# A nanobody against a YegP family protein

The target was a YegP family protein, or possibly one domain of it, from the Bacteroidota/Chlorobiota group.

Target sequence: MKNPKFQIYTGANKKVYFRLKSGNGQVVLQSQGYKTKAGAKAGVASVKTHARSVKNFDVKQSKNGKYHFNLISKNKQIVGSSQMYTEKRGCNNGMGAVKKNASSKIEDLT

The site spanned strands and loops. On the target it included Asn13, Lys15 and Tyr17, the stretch from Val27 to Lys35, His68, and several residues between Gln77 and Met84. The binder was a nanobody, numbered here sequentially along its chain, as is the target.

Starting nanobody: QVQLVESGGGLVQVGGSLRLSCVVSGSIFDISEVGWYRQAPGKRREMVADITINGDTDYAGSVKGRFTISRDNAKKTSYLQMNNVKPEDTGVYYCRLDNFGDYWGQGTQVTVSS

Backbone model:
Amino acid sequence: MKNPKFQIYTGANKKVYFRLKSGNGQVVLQSQGYKTKAGAKAGVASVKTHARSVKNFDVKQSKNGKYHFNLISKNKQIVGSSQMYTEKRGCNNGMGAVKKNASSKIEDLT
Amino acid sequence: QVQLVESGGGLVQVGGSLRLSCVVSGSIFDISEVGWYRQAPGKRREMVADITINGDTDYAGSVKGRFTISRDNAKKTSYLQMNNVKPEDTGVYYCRLDNFGDYWGQGTQVTVSS
Repeated sequence: MKNPKFQIYTGANKKVYFRLKSGNGQVVLQSQGYKTKAGAKAGVASVKTHARSVKNFDVKQSKNGKYHFNLISKNKQIVGSSQMYTEKRGCNNGMGAVKKNASSKIEDLT
Repeated sequence: QVQLVESGGGLVQVGGSLRLSCVVSGSIFDISEVGWYRQAPGKRREMVADITINGDTDYAGSVKGRFTISRDNAKKTSYLQMNNVKPEDTGVYYCRLDNFGDYWGQGTQVTVSS
């Protein structure tokens, strides 16, 4: 059984990203790129703050019938996005996983 | 199935303008950062510009002030407006989607003539 965690990592063009892994190892939330590690860490703190309210989860359904959600901040900025789910129940479970694990520890892979 | 199709390339005179388009056939666009990259003959592929889902942009120093990246989420399309082109802008231009996986288009050729 794996512990849930945030991972901060370096991606393309030297941008820094975070992702949240649930206890089963699935990535349930992934960020856009930040210019600095401090920015990515602030993004993780933003997940902790905003995941407390279901109102901050914006669920979308694509034309192909797949679902994803965005976690939004008070300024309507996307803090992170989910994977595409084939079923709404999976999308709902993913949102629950973000809420449950939003206070997880950070593993710094940079 | 995700496909990225670049278009708008061609021959352009030094100092001229071109607009490149990248059309994405899948909803993955909605959760992806879009990047434009280019590769000149004999050189490595280099980042030109990117744009986040929130609309934040970043540019390579060599194109800053001359190129503008944008995205139209309703059309699942990214644009690269190339102004005041220079011979060193010649190359194959690729769009890229970055999220839980890597997706690349097949590229469109831009040739800047003197």

Every structure and binding outcome here came from computational prediction, and none was measured experimentally. Each step made one change to the running best, initially the starting nanobody, and was compared with it.

## The CDR loops around target Gln30, Gln32 and Ile78

Step 1 was N54S. In the binder's CDR2, Asn54 packed against target Gln77 and Ile78 and hydrogen-bonded to the Ile78 backbone. As a result of N54S, much predicted affinity was lost. The complex could not be modelled reliably; serine may be too short to reach that backbone.

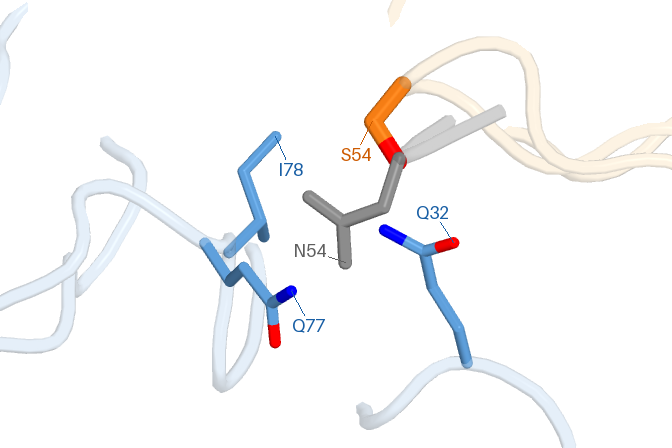
N54S near target Gln32, Gln77 and Ile78, with the old side chain gray, the new one orange and target residues blue. Dashes in these pictures mark polar contacts in a single prediction; only those that persist from model to model count as bonds in the text.

Step 2, N99F, replaced the binder's CDR3 Asn99, which only grazed target Gln30. With N99F engineered in, the target was expected to find the binder a looser partner. No dependable binding mode emerged, perhaps because a bulky, nonpolar ring fits poorly beside that glutamine.

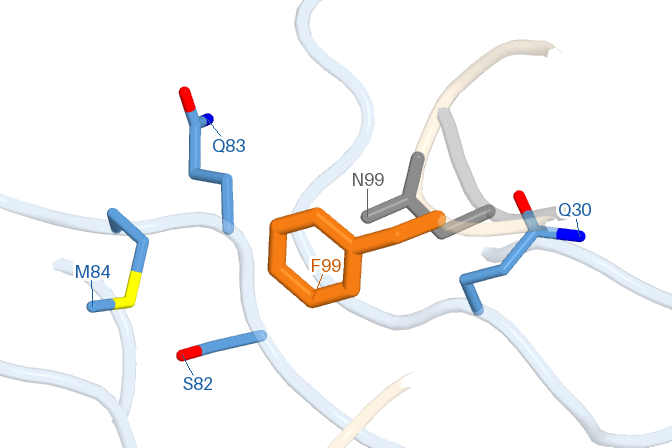
N99F near target Gln30, Ser82, Gln83 and Met84.

Step 3, N54M, returned to the binder asparagine that lay against target Gln77 and Ile78. If N54M were made, binding would probably be severely compromised. The binder's placement became uncertain. Methionine has reach but cannot donate a side-chain hydrogen bond, so together with serine it suggested that both length and polarity mattered.

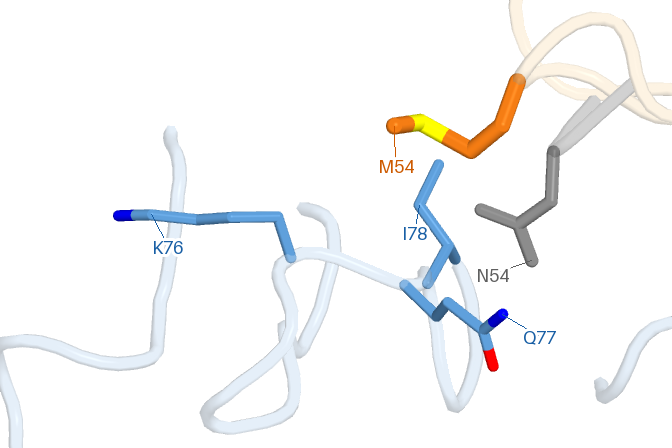
N54M near target Lys76, Gln77 and Ile78.

Step 4 was S32D, at a binder CDR1 serine with no consistent target contact. Predicted affinity fell sharply as a result, and no reliable complex was found. The contacts did not explain this loss.

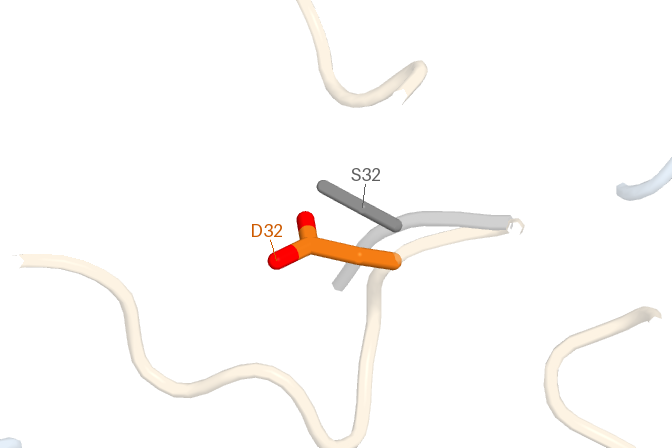
S32D, with no target residue close enough to be drawn.

Step 5, T52P, changed the binder's CDR2 Thr52, which rested on target Gln32. With proline there, the binder was predicted to be a much looser partner. Its position was left unresolved. Proline removes the hydroxyl and constrains the backbone, and either could have disturbed the fit against Gln32.

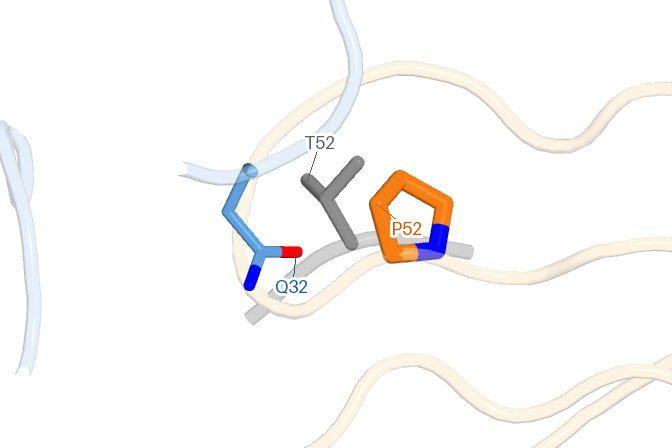
T52P beside target Gln32.

Step 6 was I53N. The binder's Ile53 packed on target Gln32 and Ile78, and its backbone hydrogen-bonded to Gln32. If I53N were made, binding would probably suffer. There was no trustworthy model of the complex, but a polar amide is plausibly a poor substitute for hydrocarbon against Ile78.

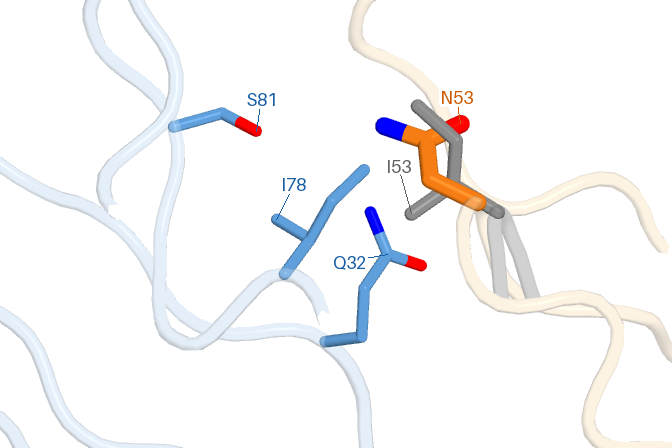
I53N near target Gln32, Ile78 and Ser81.

Step 7, T52V, again replaced the binder threonine lying on target Gln32. The result was a large loss of computed affinity, without a settled binding mode. Valine has nearly threonine's shape but, like proline, lacks its hydroxyl, which suggested that this position needed the polar group.

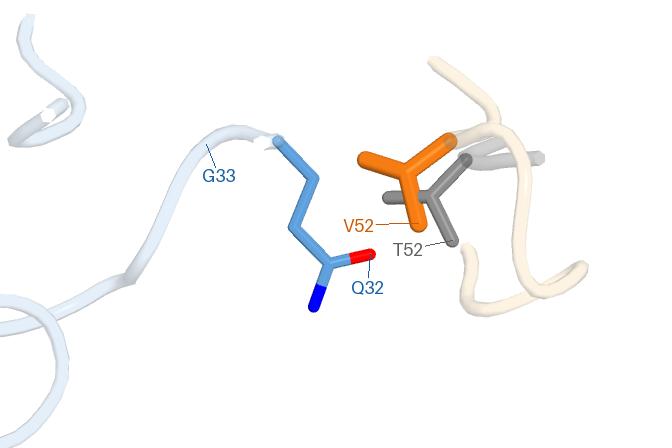
T52V near target Gln32 and Gly33.

## CDR1 and the flanks at target His68 and Lys15

Step 8, D30L, changed the binder's CDR1 Asp30, which brushed target His68. The target was predicted to find this an essentially unchanged partner. Leu30 lightly touched His68 and Met84, and binder Ser27 gained a hydrogen bond to target Ser62. Position 30 seemed too peripheral to matter much, and the change was not kept.

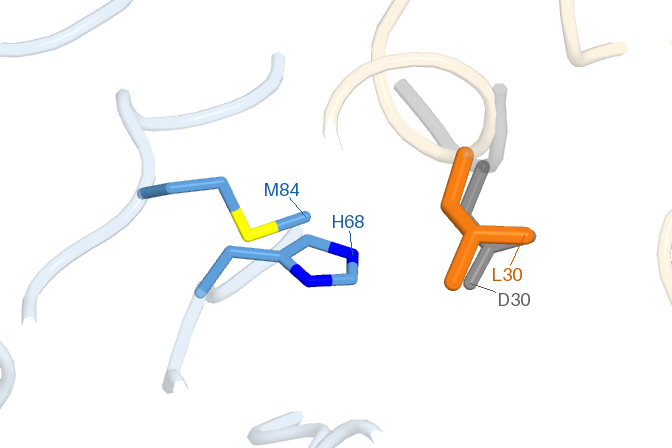
D30L near target His68 and Met84.

Step 9 was D58P, where the binder's CDR2 Asp58 lay against target Lys15. If it were made, binding would probably be badly compromised. The binder could not be placed with confidence. Losing a negative charge beside lysine, or distorting the local backbone, could account for this.

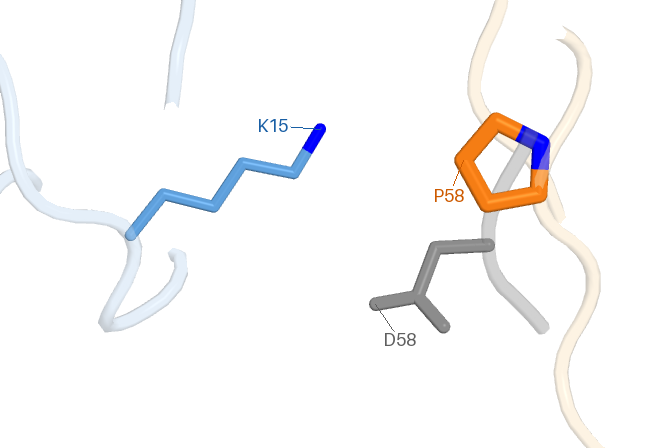
D58P beside target Lys15.

Step 10, S32G, revisited the binder serine that made no regular contact with the target. Predicted affinity was lost, and the modelled complex was unreliable. Since both aspartate and glycine fared worse, Ser32 may have supported the shape of CDR1, although the contacts could not show this.

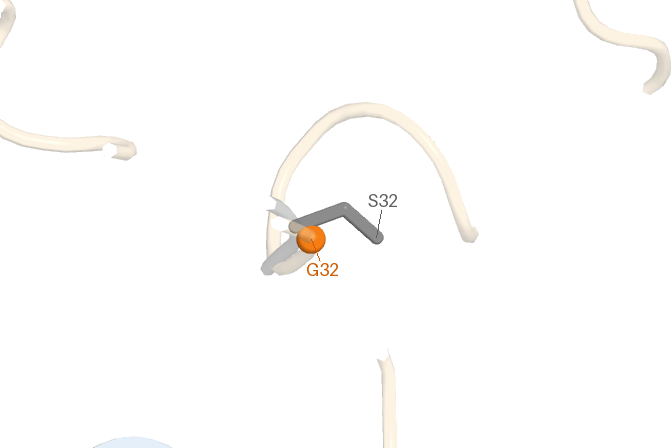
S32G, with no target residue near enough to appear.

## CDR3 at target Gln30 and CDR2 at target Lys15

Step 11, N99Q, lengthened the binder asparagine that skimmed target Gln30. With it engineered in, the binder was expected to hold about as tightly as before. Gln99 packed on Gln30, so a neutral amide appeared acceptable at either length. The running best retained asparagine.

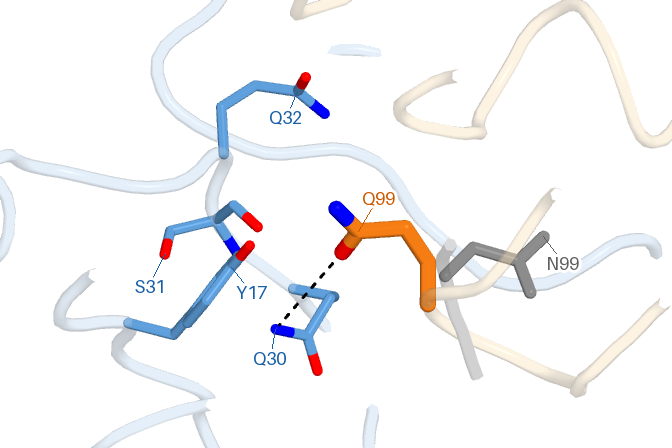
N99Q near target Tyr17, Gln30, Ser31 and Gln32.

Step 12 was D50E. The binder's CDR2 Asp50 formed a salt bridge with target Lys15. If D50E were made, binding would probably be greatly weakened. No convincing arrangement of the two proteins emerged. The charge was preserved, so the extra methylene likely crowded the interface or misplaced the carboxylate.

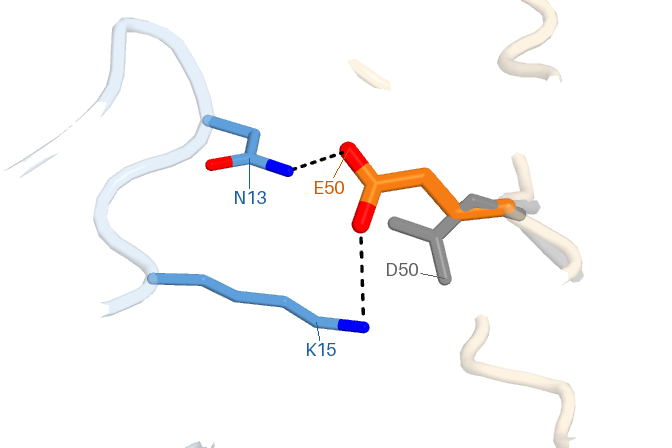
D50E near target Asn13 and Lys15.

Step 13, F100Y, added a hydroxyl to the binder's CDR3 Phe100, which packed on target Val27, Gln30, Ser82 and Gln83. As a result, predicted affinity was gained. Tyr100 kept those contacts, added packing on target Ser81, and hydrogen-bonded to the backbones of Gln30, Ser81 and Gln83. The hydroxyl probably satisfied backbone groups that a bare ring could not. F100Y was carried forward into the running best.

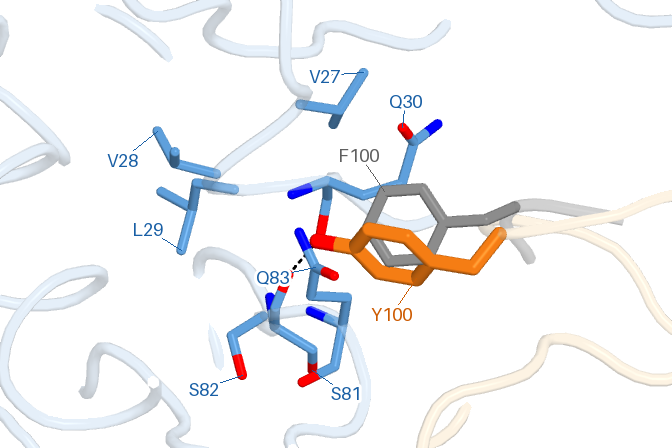
F100Y near target Val27, Gln30, Ser81, Ser82 and Gln83.

## The surface around target Ser81 and Gln83

Step 14, I31M, replaced the binder's CDR1 Ile31, which packed on target His68, Ser81, Gln83 and Met84. The target was predicted to find this variant a looser partner. Met31 kept all of these contacts except Ser81. Binder Ser27 gained packing on target Ser62, but binder Asn99 lost its packing on Gln30, as did Tyr100 on Ser81. Branched isoleucine apparently filled this space better and may have helped seat CDR3.

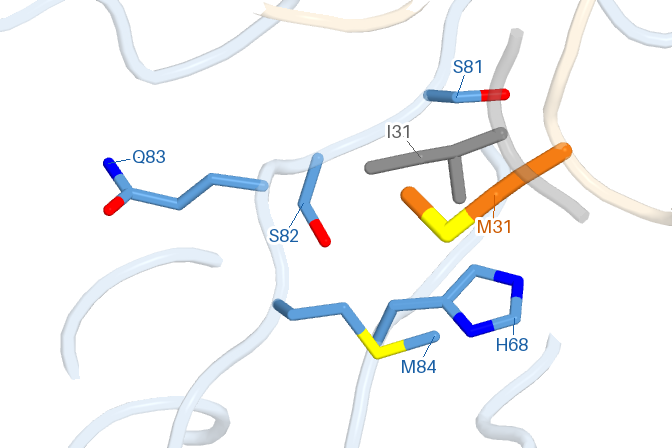
I31M near target His68, Ser81, Gln83 and Met84.

Step 15 was N99D. In the running best, the binder's Asn99 now packed on target Gln30 and hydrogen-bonded to the backbone of target Ser31. If N99D were made, binding would probably be heavily compromised. The model gave no secure placement. Aspartate adds charge and removes the amide's hydrogen-bond donor; with phenylalanine disfavored and glutamine tolerated, the position seemed to prefer a neutral amide.

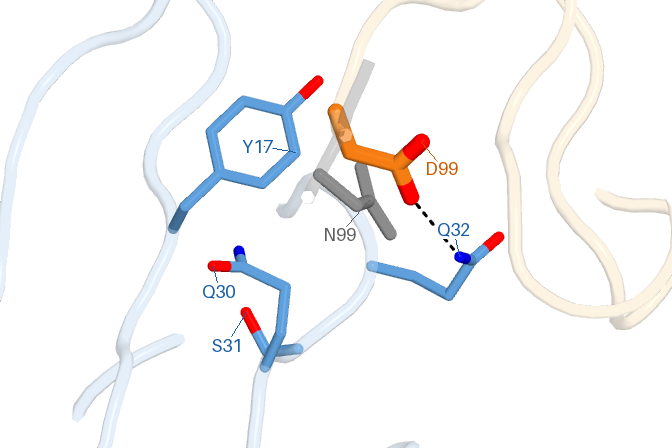
N99D near target Tyr17, Gln30, Ser31 and Gln32.

Step 16, Y100M, replaced the binder tyrosine that packed on target Val27, Gln30 and Ser81 through Gln83 and hydrogen-bonded to the target backbone. Computed affinity dropped steeply, and the binding mode became uncertain. Methionine lacks both ring and hydroxyl. Because phenylalanine had supported a bound complex, the ring itself was probably important.

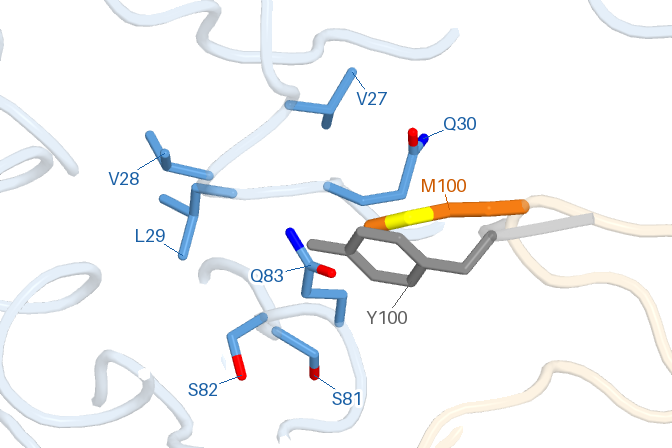
Y100M near target Val27, Gln30, Ser81, Ser82 and Gln83.

## Around target Tyr17

Step 17, E33D, shortened the binder's CDR1 Glu33, which in the running best packed on and hydrogen-bonded to target Tyr17. With E33D engineered in, the binder was predicted to be a much tighter partner. Asp33 left Tyr17, packing instead on target Gln32 and hydrogen-bonding to the backbone of target Gly33. Binder Thr52 and Asn54 gained hydrogen bonds to Gln32, and Asn54 also packed on it, while Ile53 lost its backbone bond to that residue. The shorter acid seems to have allowed a fuller polar network around Gln32. E33D joined the running best.

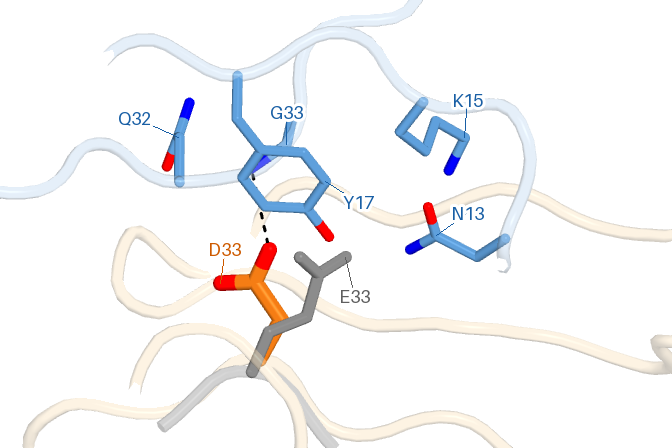
E33D near target Lys15, Tyr17, Gln32 and Gly33.

Step 18 was D98V. The binder's CDR3 Asp98 hydrogen-bonded to target Asn13 and Tyr17. If D98V were made, binding would probably be greatly improved. Val98 packed on the same two residues. Binder Asp33 gained a hydrogen bond to Tyr17, and binder Arg96 packed on target Ala12 and hydrogen-bonded to its backbone. Valine may have avoided the cost of burying a charge while freeing the tyrosine hydroxyl for Asp33. This change was also kept.

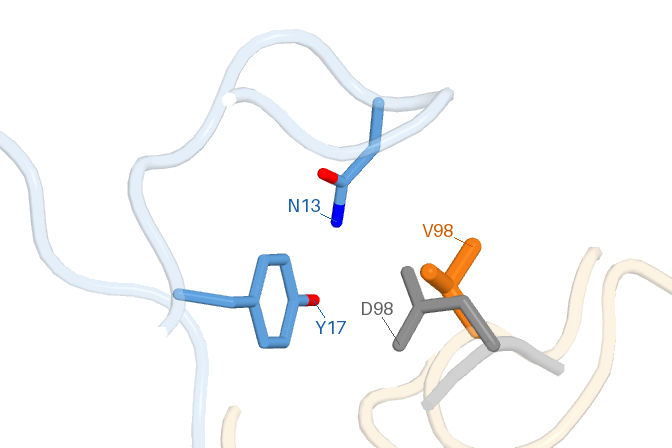
D98V beside target Asn13 and Tyr17.

## The whole interface

The best design overall carried E33D+D98V+F100Y. It was predicted to bind far better than the starting nanobody, and its interface was modelled with confidence.

Final nanobody: QVQLVESGGGLVQVGGSLRLSCVVSGSIFDISDVGWYRQAPGKRREMVADITINGDTDYAGSVKGRFTISRDNAKKTSYLQMNNVKPEDTGVYYCRLVNYGDYWGQGTQVTVSS

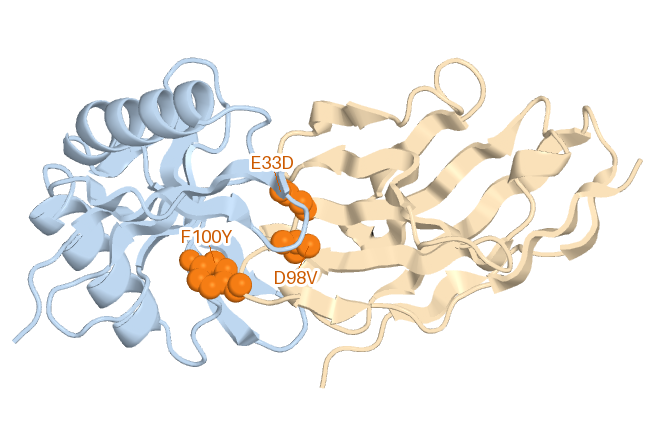
The final complex, with the target pale blue, the binder pale orange and side chains that differ from the start as orange spheres.

In CDR3, the predictions favored tyrosine at binder position 100, combining ring packing with hydrogen bonds to the target backbone at Gln30, Ser81 and Gln83. They favored a neutral amide at 99 against target Gln30, and nonpolar valine at 98 against target Asn13 and Tyr17.

Around target Gln32, they favored a polar network of binder Asp33, Thr52 and Asn54, with the last also bonding to the target's Ile78 backbone. Target Lys15 was paired with binder Asp50 and Asp58, both forming salt bridges in the final model. Isoleucine was preferred at binder position 53, against target Ile78, and at 31, against target His68, Ser81, Gln83 and Met84. Binder position 30 tolerated either aspartate or leucine.

The predictions argued against the longer acid at binder positions 33 and 50, an acid at 98 or 99, a bulky ring at 99, and proline at 52 or 58. They also disfavored giving up the ring at 100, the hydroxyl at 52 or the amide at 54, and favored leaving binder Ser32 in place despite its lack of steady target contact.